The target is the CRISPR-associated endoribonuclease Cas2 from Bacillota: MSYRFMRILVMFDMPTFTLQDKKEYRLFRKYLISHGYLMMQRSIYIKLVLNQTNAAAAMKGLEKHKPNTGIVQVLTITEKQFSRMELLVGSVTSEVVDTTERMIIL

The starting binder is a 118-residue nanobody: EVQLVESGGRLVRTGGSLRLSCAASGSIFSIILMGWFRQAPGKEREVVALIVVSNGDTWHADFVKGRFTISRDNAKNTVYLQMNSLKPEDTAVYYCAAKRQFPSGWYWGQGTQVTVSS

Co-folded model of the target and the binder:
Amino acid sequence: MSYRFMRILVMFDMPTFTLQDKKEYRLFRKYLISHGYLMMQRSIYIKLVLNQTNAAAAMKGLEKHKPNTGIVQVLTITEKQFSRMELLVGSVTSEVVDTTERMIIL
Amino acid sequence: EVQLVESGGRLVRTGGSLRLSCAASGSIFSIILMGWFRQAPGKEREVVALIVVSNGDTWHADFVKGRFTISRDNAKNTVYLQMNSLKPEDTAVYYCAAKRQFPSGWYWGQGTQVTVSS
Repeated sequence: MSYRFMRILVMFDMPTFTLQDKKEYRLFRKYLISHGYLMMQRSIYIKLVLNQTNAAAAMKGLEKHKPNTGIVQVLTITEKQFSRMELLVGSVTSEVVDTTERMIIL
Repeated sequence: EVQLVESGGRLVRTGGSLRLSCAASGSIFSIILMGWFRQAPGKEREVVALIVVSNGDTWHADFVKGRFTISRDNAKNTVYLQMNSLKPEDTAVYYCAAKRQFPSGWYWGQGTQVTVSS
């Protein structure tokens, strides 16, 4: 079985006005973090998977746990495509703002 | 900055066993994948086994399947390679490697020599 690294980019814009909105936001973020997604920047989370089969499984999990409100967009690309990403302004951070199983306090 | 320190490489006889260890330190939260590569003299470096940090999913190259097992201690940020039924063709420098999330790339250890004799 060969491997080919893929990246799954999850980009979302979810409301946080009501208590229910905030709960949905928190639950979706918690799902992403607990399933191997790391925040790249605000509202953009990325997961590395080893092959296409694992990418398909991850997509099924996202469909099952998607929020009821807002917009959630998912893009799956190869590691080669991802490695061409350029940082035009700023610096990359790995800090997690609210809560984390993979706490990044550096 | 991530530092990887391998240990456990030595001379063993054909059929023997060996366990390699790799401890990761520094900015380890940027690491999404760890693994073992090897390089024999005059050959290109090749992947031996990989483990996904977030969920423990593993992959092993066909040439070590059933003989080598990668594992990870999440609390210690340490990855292991259990090597059983060693053959002379397993003789190589074994490198611990860690893949960072962004920018994409690898951190490498300095390597540990494994020599399998008749």

The site is a largely hydrophobic surface bordered by Cas2 R7 and E79. Nanobody L33, V47, L50, W59 and W106 gather around Cas2 Y3 and F5, while CDR3 reaches across the strand residue L38 to F82 and M85 and pairs its own K99 with Cas2 E79. Numbering is sequential along each chain, with no antibody scheme applied. All structures and outcomes here are computed, and none is confirmed by experiment.

## Variant 1: S27A/S104Y

S27 in CDR1 has no stable target contact, whereas S104 in CDR3 hydrogen-bonds to Cas2 E79 and rests against S83. The variant is predicted to bind far worse than the starting design and cannot be placed reliably. Losing the hydrogen bond and crowding the helix with a tyrosine is the likeliest cause, though the two mutations are not separated.

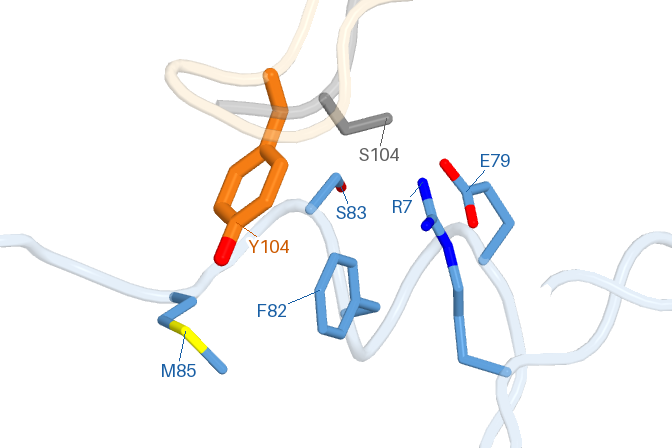
S104Y beside Cas2 E79, F82 and S83, with the old side chain gray, the new one orange and target residues blue. Here and below, any dashes link polar atoms that lie close in one sampled model; only those that persist from model to model count as bonds in the text.

## Variant 2: I32Q

I32 in CDR1 lies against Cas2 L48. Glutamine is predicted to be tolerated, without gain. It hydrogen-bonds to Cas2 R7 and the backbone of G36 and I46, and touches L38. But the nanobody shifts, and its Q101 loses a backbone hydrogen bond to R7 and its packing against L38, so the changes may cancel.

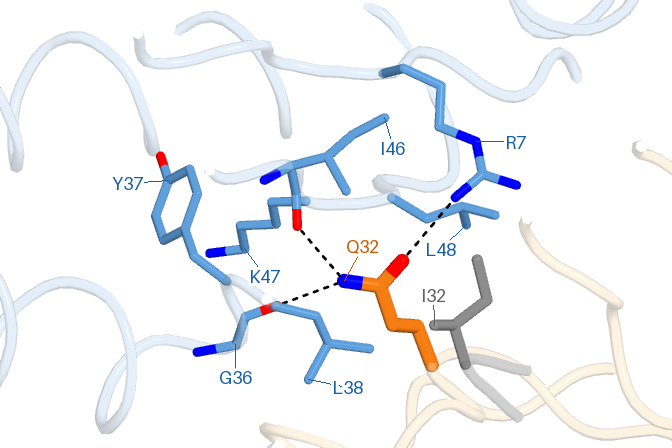
I32Q among Cas2 R7, G36, L38, I46 and L48.

## Variant 3: R100F/W106F

In CDR3, R100 only grazes Cas2 R7, and W106 sits against F5. The pair is computed to be neutral. F100 stays as peripheral as the arginine and F106 keeps the F5 contact, suggesting that a smaller ring suffices. Nanobody F29 also picks up Cas2 V96, to no evident benefit.

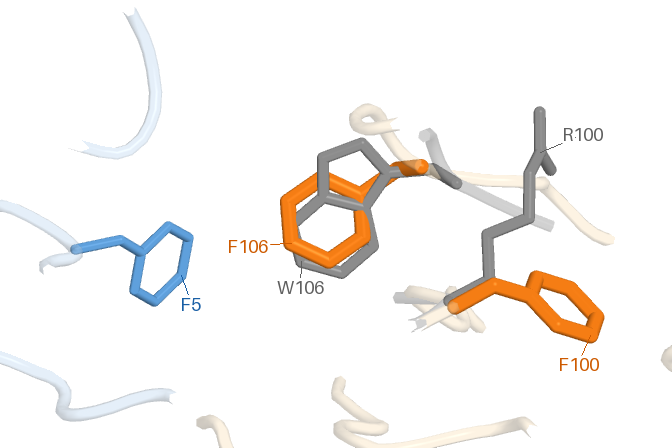
R100F/W106F with Cas2 F5.

## Variant 4: D57W

D57 in CDR2 is just within reach of Cas2 L50 and N54. Tryptophan here is predicted to be damaging. There is no dependable pose to inspect, but this edge may suit a short polar side chain better than a bulky ring.

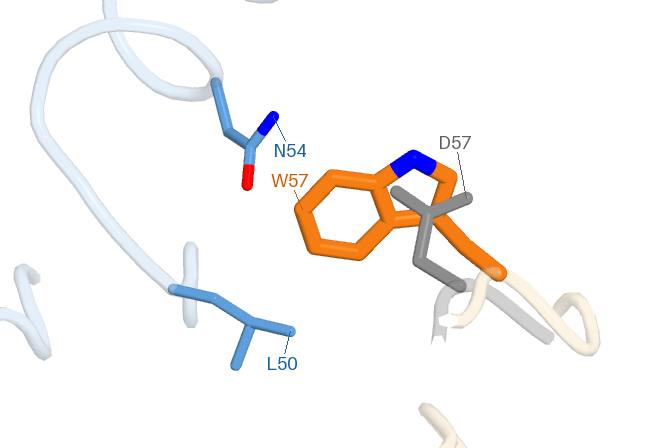
D57W next to Cas2 L50 and N54.

## Variant 5: T58V

The next CDR2 residue, T58, brushes Cas2 L50. Predicted binding is about the same with valine. The contact stays marginal, so the threonine hydroxyl probably contributes little.

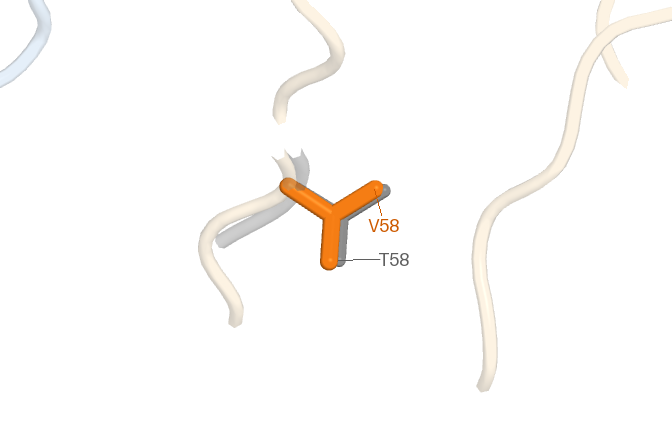
T58V, with no Cas2 residue close enough to be drawn.

## Variant 6: F102I

F102 in CDR3 nestles against Cas2 F82 and M85. With isoleucine the nanobody is predicted to bind worse, and its placement becomes uncertain. Hydrophobicity alone seems insufficient, perhaps because a short branched side chain cannot cover this patch as a ring does.

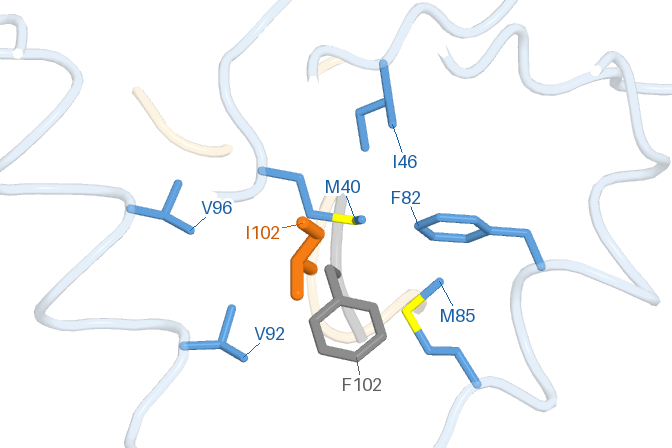
F102I near Cas2 M40, F82, M85 and V92.

## Variant 7: F29V/Q101Y

F29 in CDR1 contacts Cas2 M103 and I104. Q101 in CDR3 lies on Cas2 L38, hydrogen-bonds to its backbone, and uses its own backbone to bond to R7. Together the mutations are predicted to be tolerated, with no advantage.

V29 has no lasting contact, while Y101 keeps the glutamine's interactions, adds hydrogen bonds to the backbone of Cas2 M39 and M40, and covers M40 and I46. A gain at 101 may be offsetting a loss at 29, although both could simply be neutral.

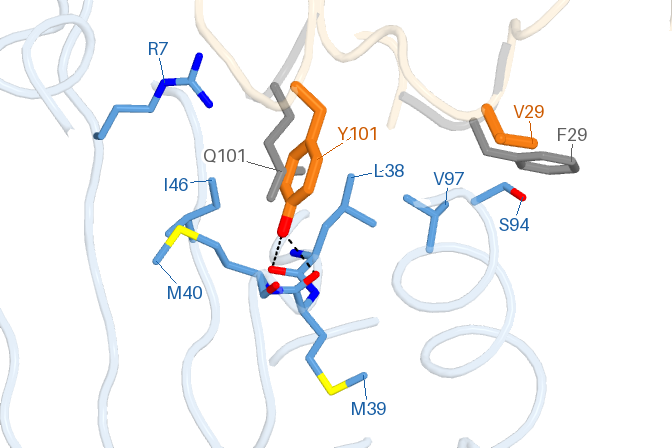
F29V/Q101Y with Cas2 R7, L38, M39, M40 and I46.

## Variant 8: N55D

N55 in CDR2 makes only glancing contact with Cas2 K47. Aspartate is computed to be favorable, and this variant replaces the starting design as the best design so far.

D55 still only skims K47. Elsewhere, nanobody D57 gains a hydrogen bond to Cas2 N54, and nanobody L33 loses contact with Cas2 L48. Attraction between the new carboxylate and the lysine, which needs no close contact, may help settle CDR2.

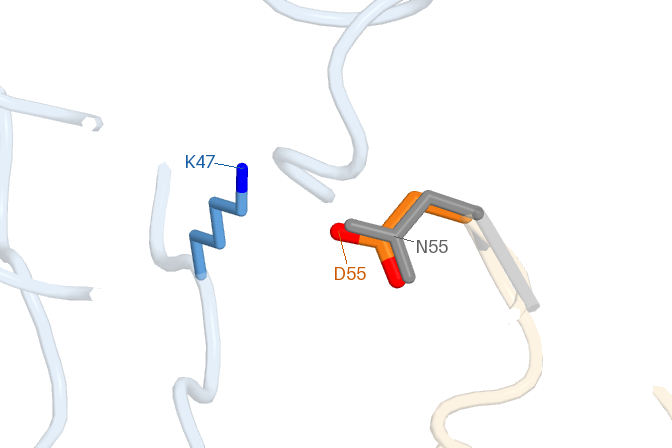
N55D beside Cas2 K47.

## Variant 9: F102Y/G105Y

With N55D in place, F102 touches Cas2 F82, M85 and V92, while G105, also in CDR3, has no consistent partner. The double mutant is predicted to bind better and becomes the best design so far.

Y102 keeps those contacts and adds Cas2 M40, whereas Y105 finds none that persists. Nanobody Q101 gains hydrogen bonds to the backbone of Cas2 L38 and M39 relative to the N55D design, and nanobody K99 comes off Cas2 L48. Broader packing by Y102 could explain the gain, but so could a stiffer loop without the glycine.

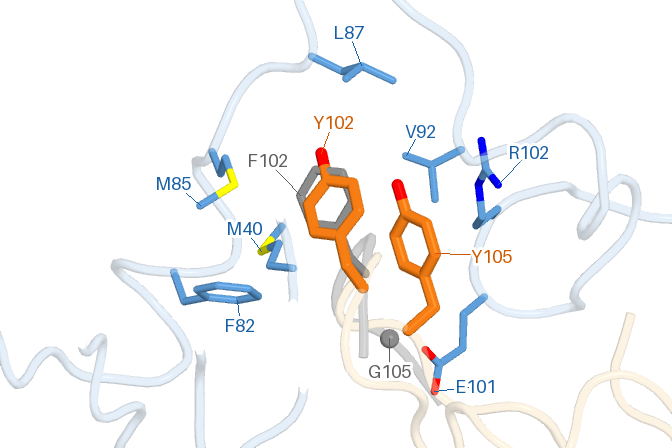
F102Y/G105Y with Cas2 M40, F82, M85 and V92.

## Variant 10: D57Y

Nanobody D57 now hydrogen-bonds to Cas2 N54. Replacing it with tyrosine is computed to be unfavorable.

The ring lies against Cas2 L50 and N54 and hydrogen-bonds to N51. Nanobody L33 and L50 also reach Cas2 L50, and D55 forms a salt bridge with Cas2 K47. In CDR3, however, Y102 loses Cas2 M40 and M85, and Q101 loses its bond to M39. The new contacts apparently come at the expense of more valuable ones.

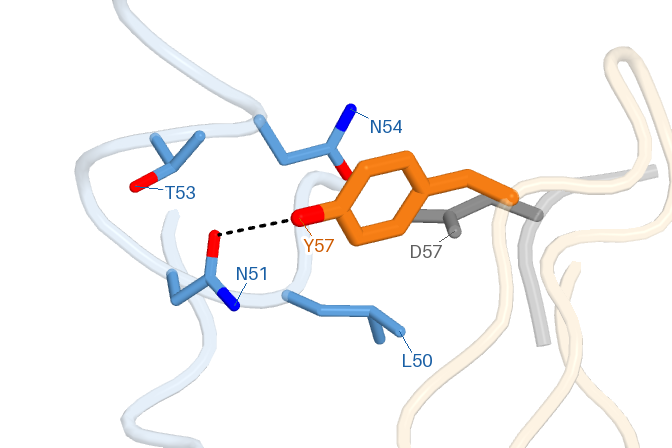
D57Y beside Cas2 L50, N51 and N54.

## Variant 11: L50F

Nanobody L50, in CDR2, rests on Cas2 Y3 and F5. Phenylalanine leaves predicted binding essentially unchanged. It meets the same two rings, and nanobody S104 gains a hydrogen bond to Cas2 R7. Leucine seems to cover this patch adequately already.

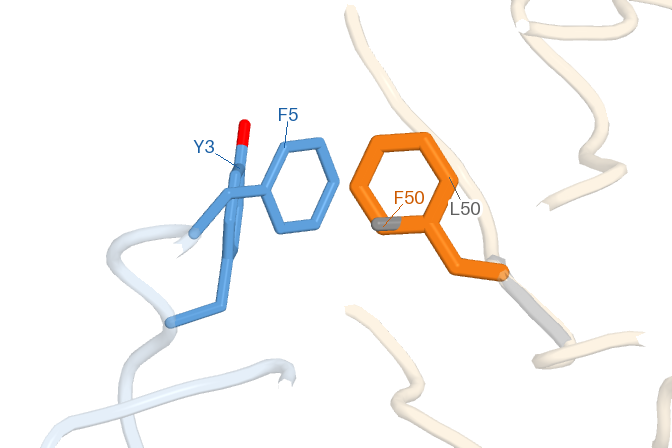
L50F against Cas2 Y3 and F5, with the old binder laid onto the new pose.

## Variant 12: S27D

In the best design so far, S27 of CDR1 lightly touches Cas2 E95. The aspartate variant is predicted to bind worse. D27 holds no stable contact and the pose shifts, with nanobody Q101 gaining Cas2 I46 but losing its hydrogen bond to the L38 backbone. Repulsion from E95 is a plausible trigger.

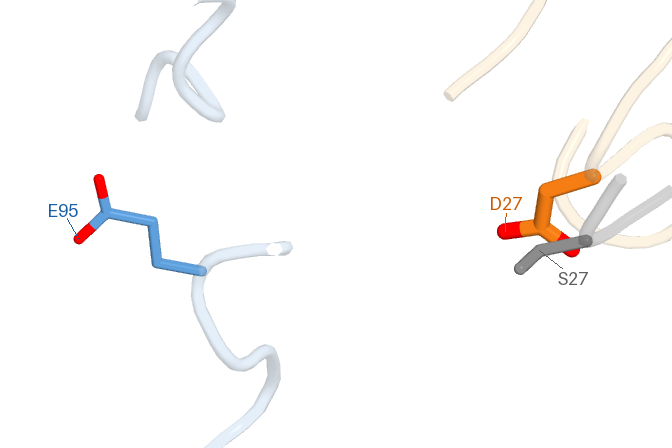
S27D near Cas2 E95.

## Variant 13: Y105F

Y105 in CDR3 has no persistent contact with the target. Removing its hydroxyl is predicted to make no real difference. F105 likewise has no partner, which fits the hydroxyl being dispensable.

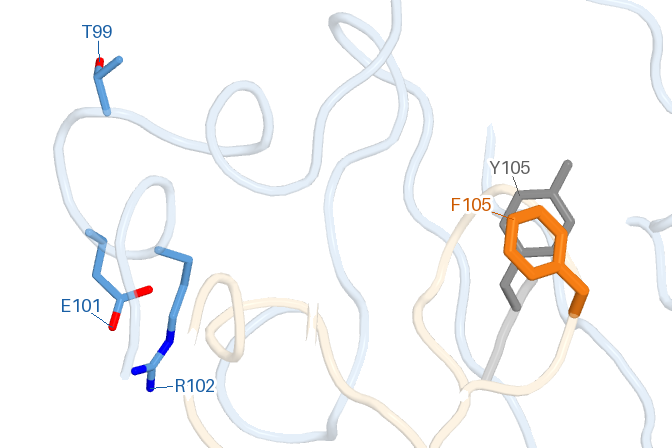
Y105F with Cas2 T99, E101 and R102.

## Variant 14: Y105E

The same unengaged tyrosine now becomes a glutamate. This is computed to be neutral. E105 makes no steady contact either, so the position appears not to require an aromatic ring.

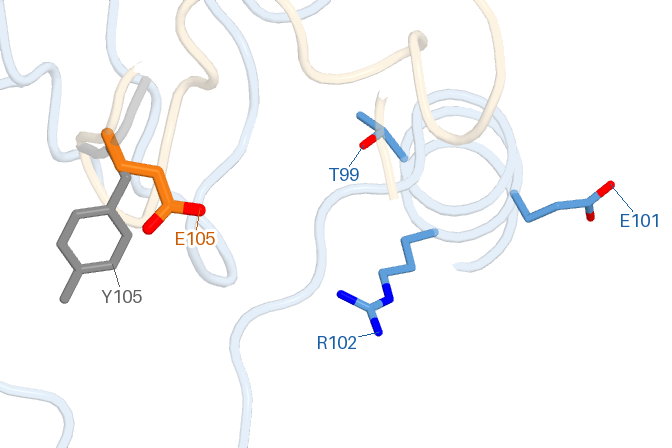
Y105E with Cas2 T99, E101 and R102.

## Variant 15: T58M

T58 in CDR2 still sits at the fringe of Cas2 L50. Methionine is predicted to be tolerated but no better. Despite its length it only grazes the leucine, as valine does, suggesting there is little here to grip.

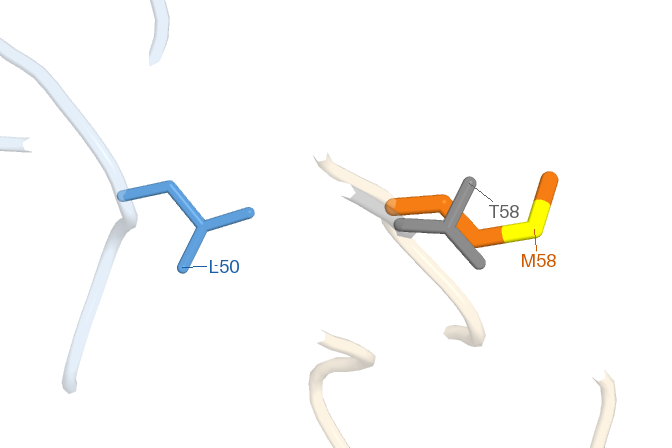
T58M near Cas2 L50.

## Variant 16: Y105I

Isoleucine takes the place of Y105, which lacks a regular Cas2 partner. The mutation is predicted to be damaging. The contacts do not explain this: I105 holds none, and nanobody P103 even gains one with Cas2 V92. Since phenylalanine and glutamate are both accepted, branching next to the backbone may disturb the shape of CDR3.

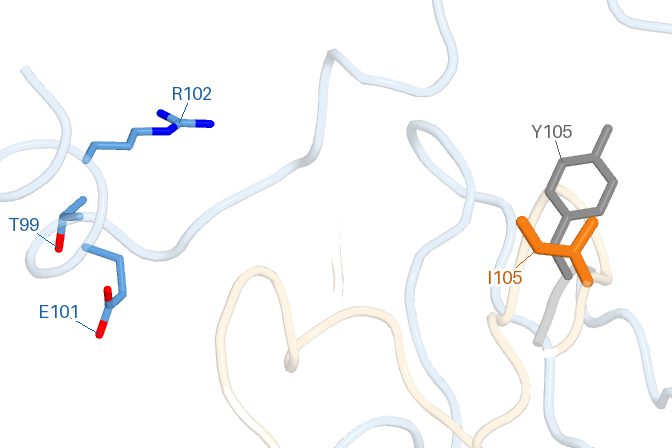
Y105I with Cas2 T99, E101 and R102.

## Variant 17: Q101V

Q101 in CDR3 lies on Cas2 L38, hydrogen-bonds to the backbone of L38 and M39, and bonds to R7 through its own backbone. Valine is predicted to be advantageous, and it joins N55D/F102Y/G105Y in the best design so far.

V101 gives up the side-chain hydrogen bonds, keeps the bond to R7, and fits against Cas2 L38, M40 and I46. Nanobody I32 and P103 gain contacts with Cas2 K47 and V92, respectively. A compact nonpolar group probably suits this hydrophobic patch better than an amide, which must shed water to bind.

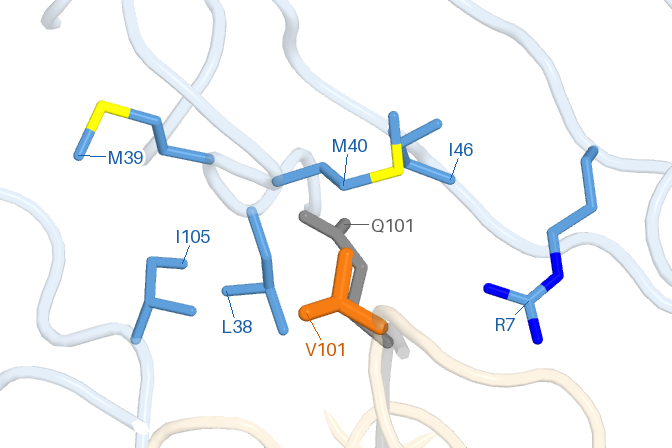
Q101V among Cas2 R7, L38, M40 and I46.

## Variant 18: L50F/D57Y

In CDR2, L50 contacts Cas2 Y3 and F5, and D57 hydrogen-bonds to Cas2 N54. Changing both is computed to be unfavorable.

F50 keeps the leucine's partners, and Y57 again meets Cas2 L50, N51 and N54. The pose shifts: nanobody L33 and W59 gain Cas2 L50 and S2, and D55 forms the salt bridge with K47. Meanwhile nanobody I32 loses K47, and V101 loses Cas2 M40 and I46. Given the earlier single mutations, D57Y is the likelier cause, again seeming to draw CDR3 off its patch.

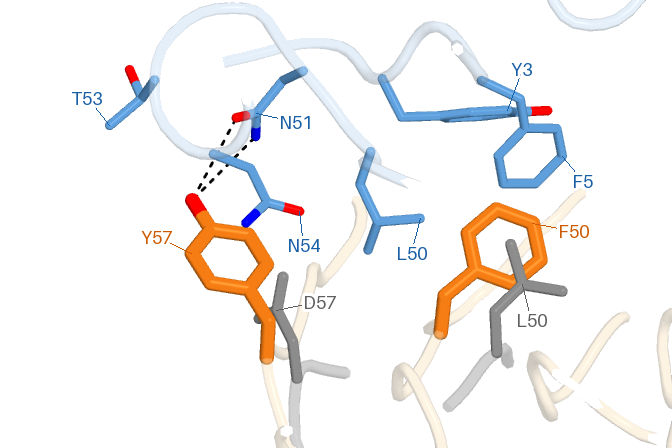
L50F/D57Y with Cas2 Y3, F5, L50, N51 and N54.

## What Cas2 wants from a binder

The best design overall is variant 17, carrying N55D/Q101V/F102Y/G105Y: EVQLVESGGRLVRTGGSLRLSCAASGSIFSIILMGWFRQAPGKEREVVALIVVSDGDTWHADFVKGRFTISRDNAKNTVYLQMNSLKPEDTAVYYCAAKRVYPSYWYWGQGTQVTVSS

It is predicted to bind far better than the starting design, although confidence in the modelled interface is only moderate.

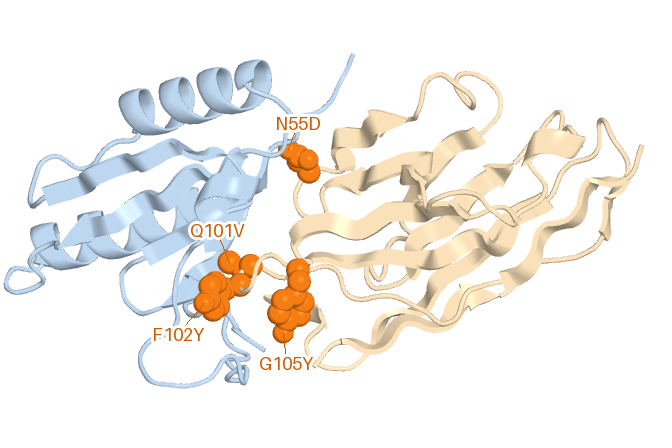
The final complex, with Cas2 pale blue, the nanobody pale orange and the side chains of N55D/Q101V/F102Y/G105Y as orange spheres.

The predictions favor a CDR3 seated on the hydrophobic surface formed by Cas2 L38, M40, I46, F82 and M85. That means a compact nonpolar residue at nanobody position 101, its backbone bonded to Cas2 R7, and an aromatic ring at 102. Nanobody K99 and the small, polar S104 engage Cas2 E79 alongside. Hydrophobic nanobody residues at 33, 47, 50, 59 and 106 cover Cas2 Y3 and F5, with phenylalanine apparently acceptable at 50 and 106. In CDR2, aspartate is favored both at 55, near Cas2 K47, and at 57, opposite Cas2 N54.

On the nanobody, the predictions argue against large rings at 57 and probably 104, an acid at 27, and isoleucine at 102 or 105, while position 58 is indifferent to the changes tried. Extra contacts around CDR2 are not expected to help if they loosen the packing of CDR3.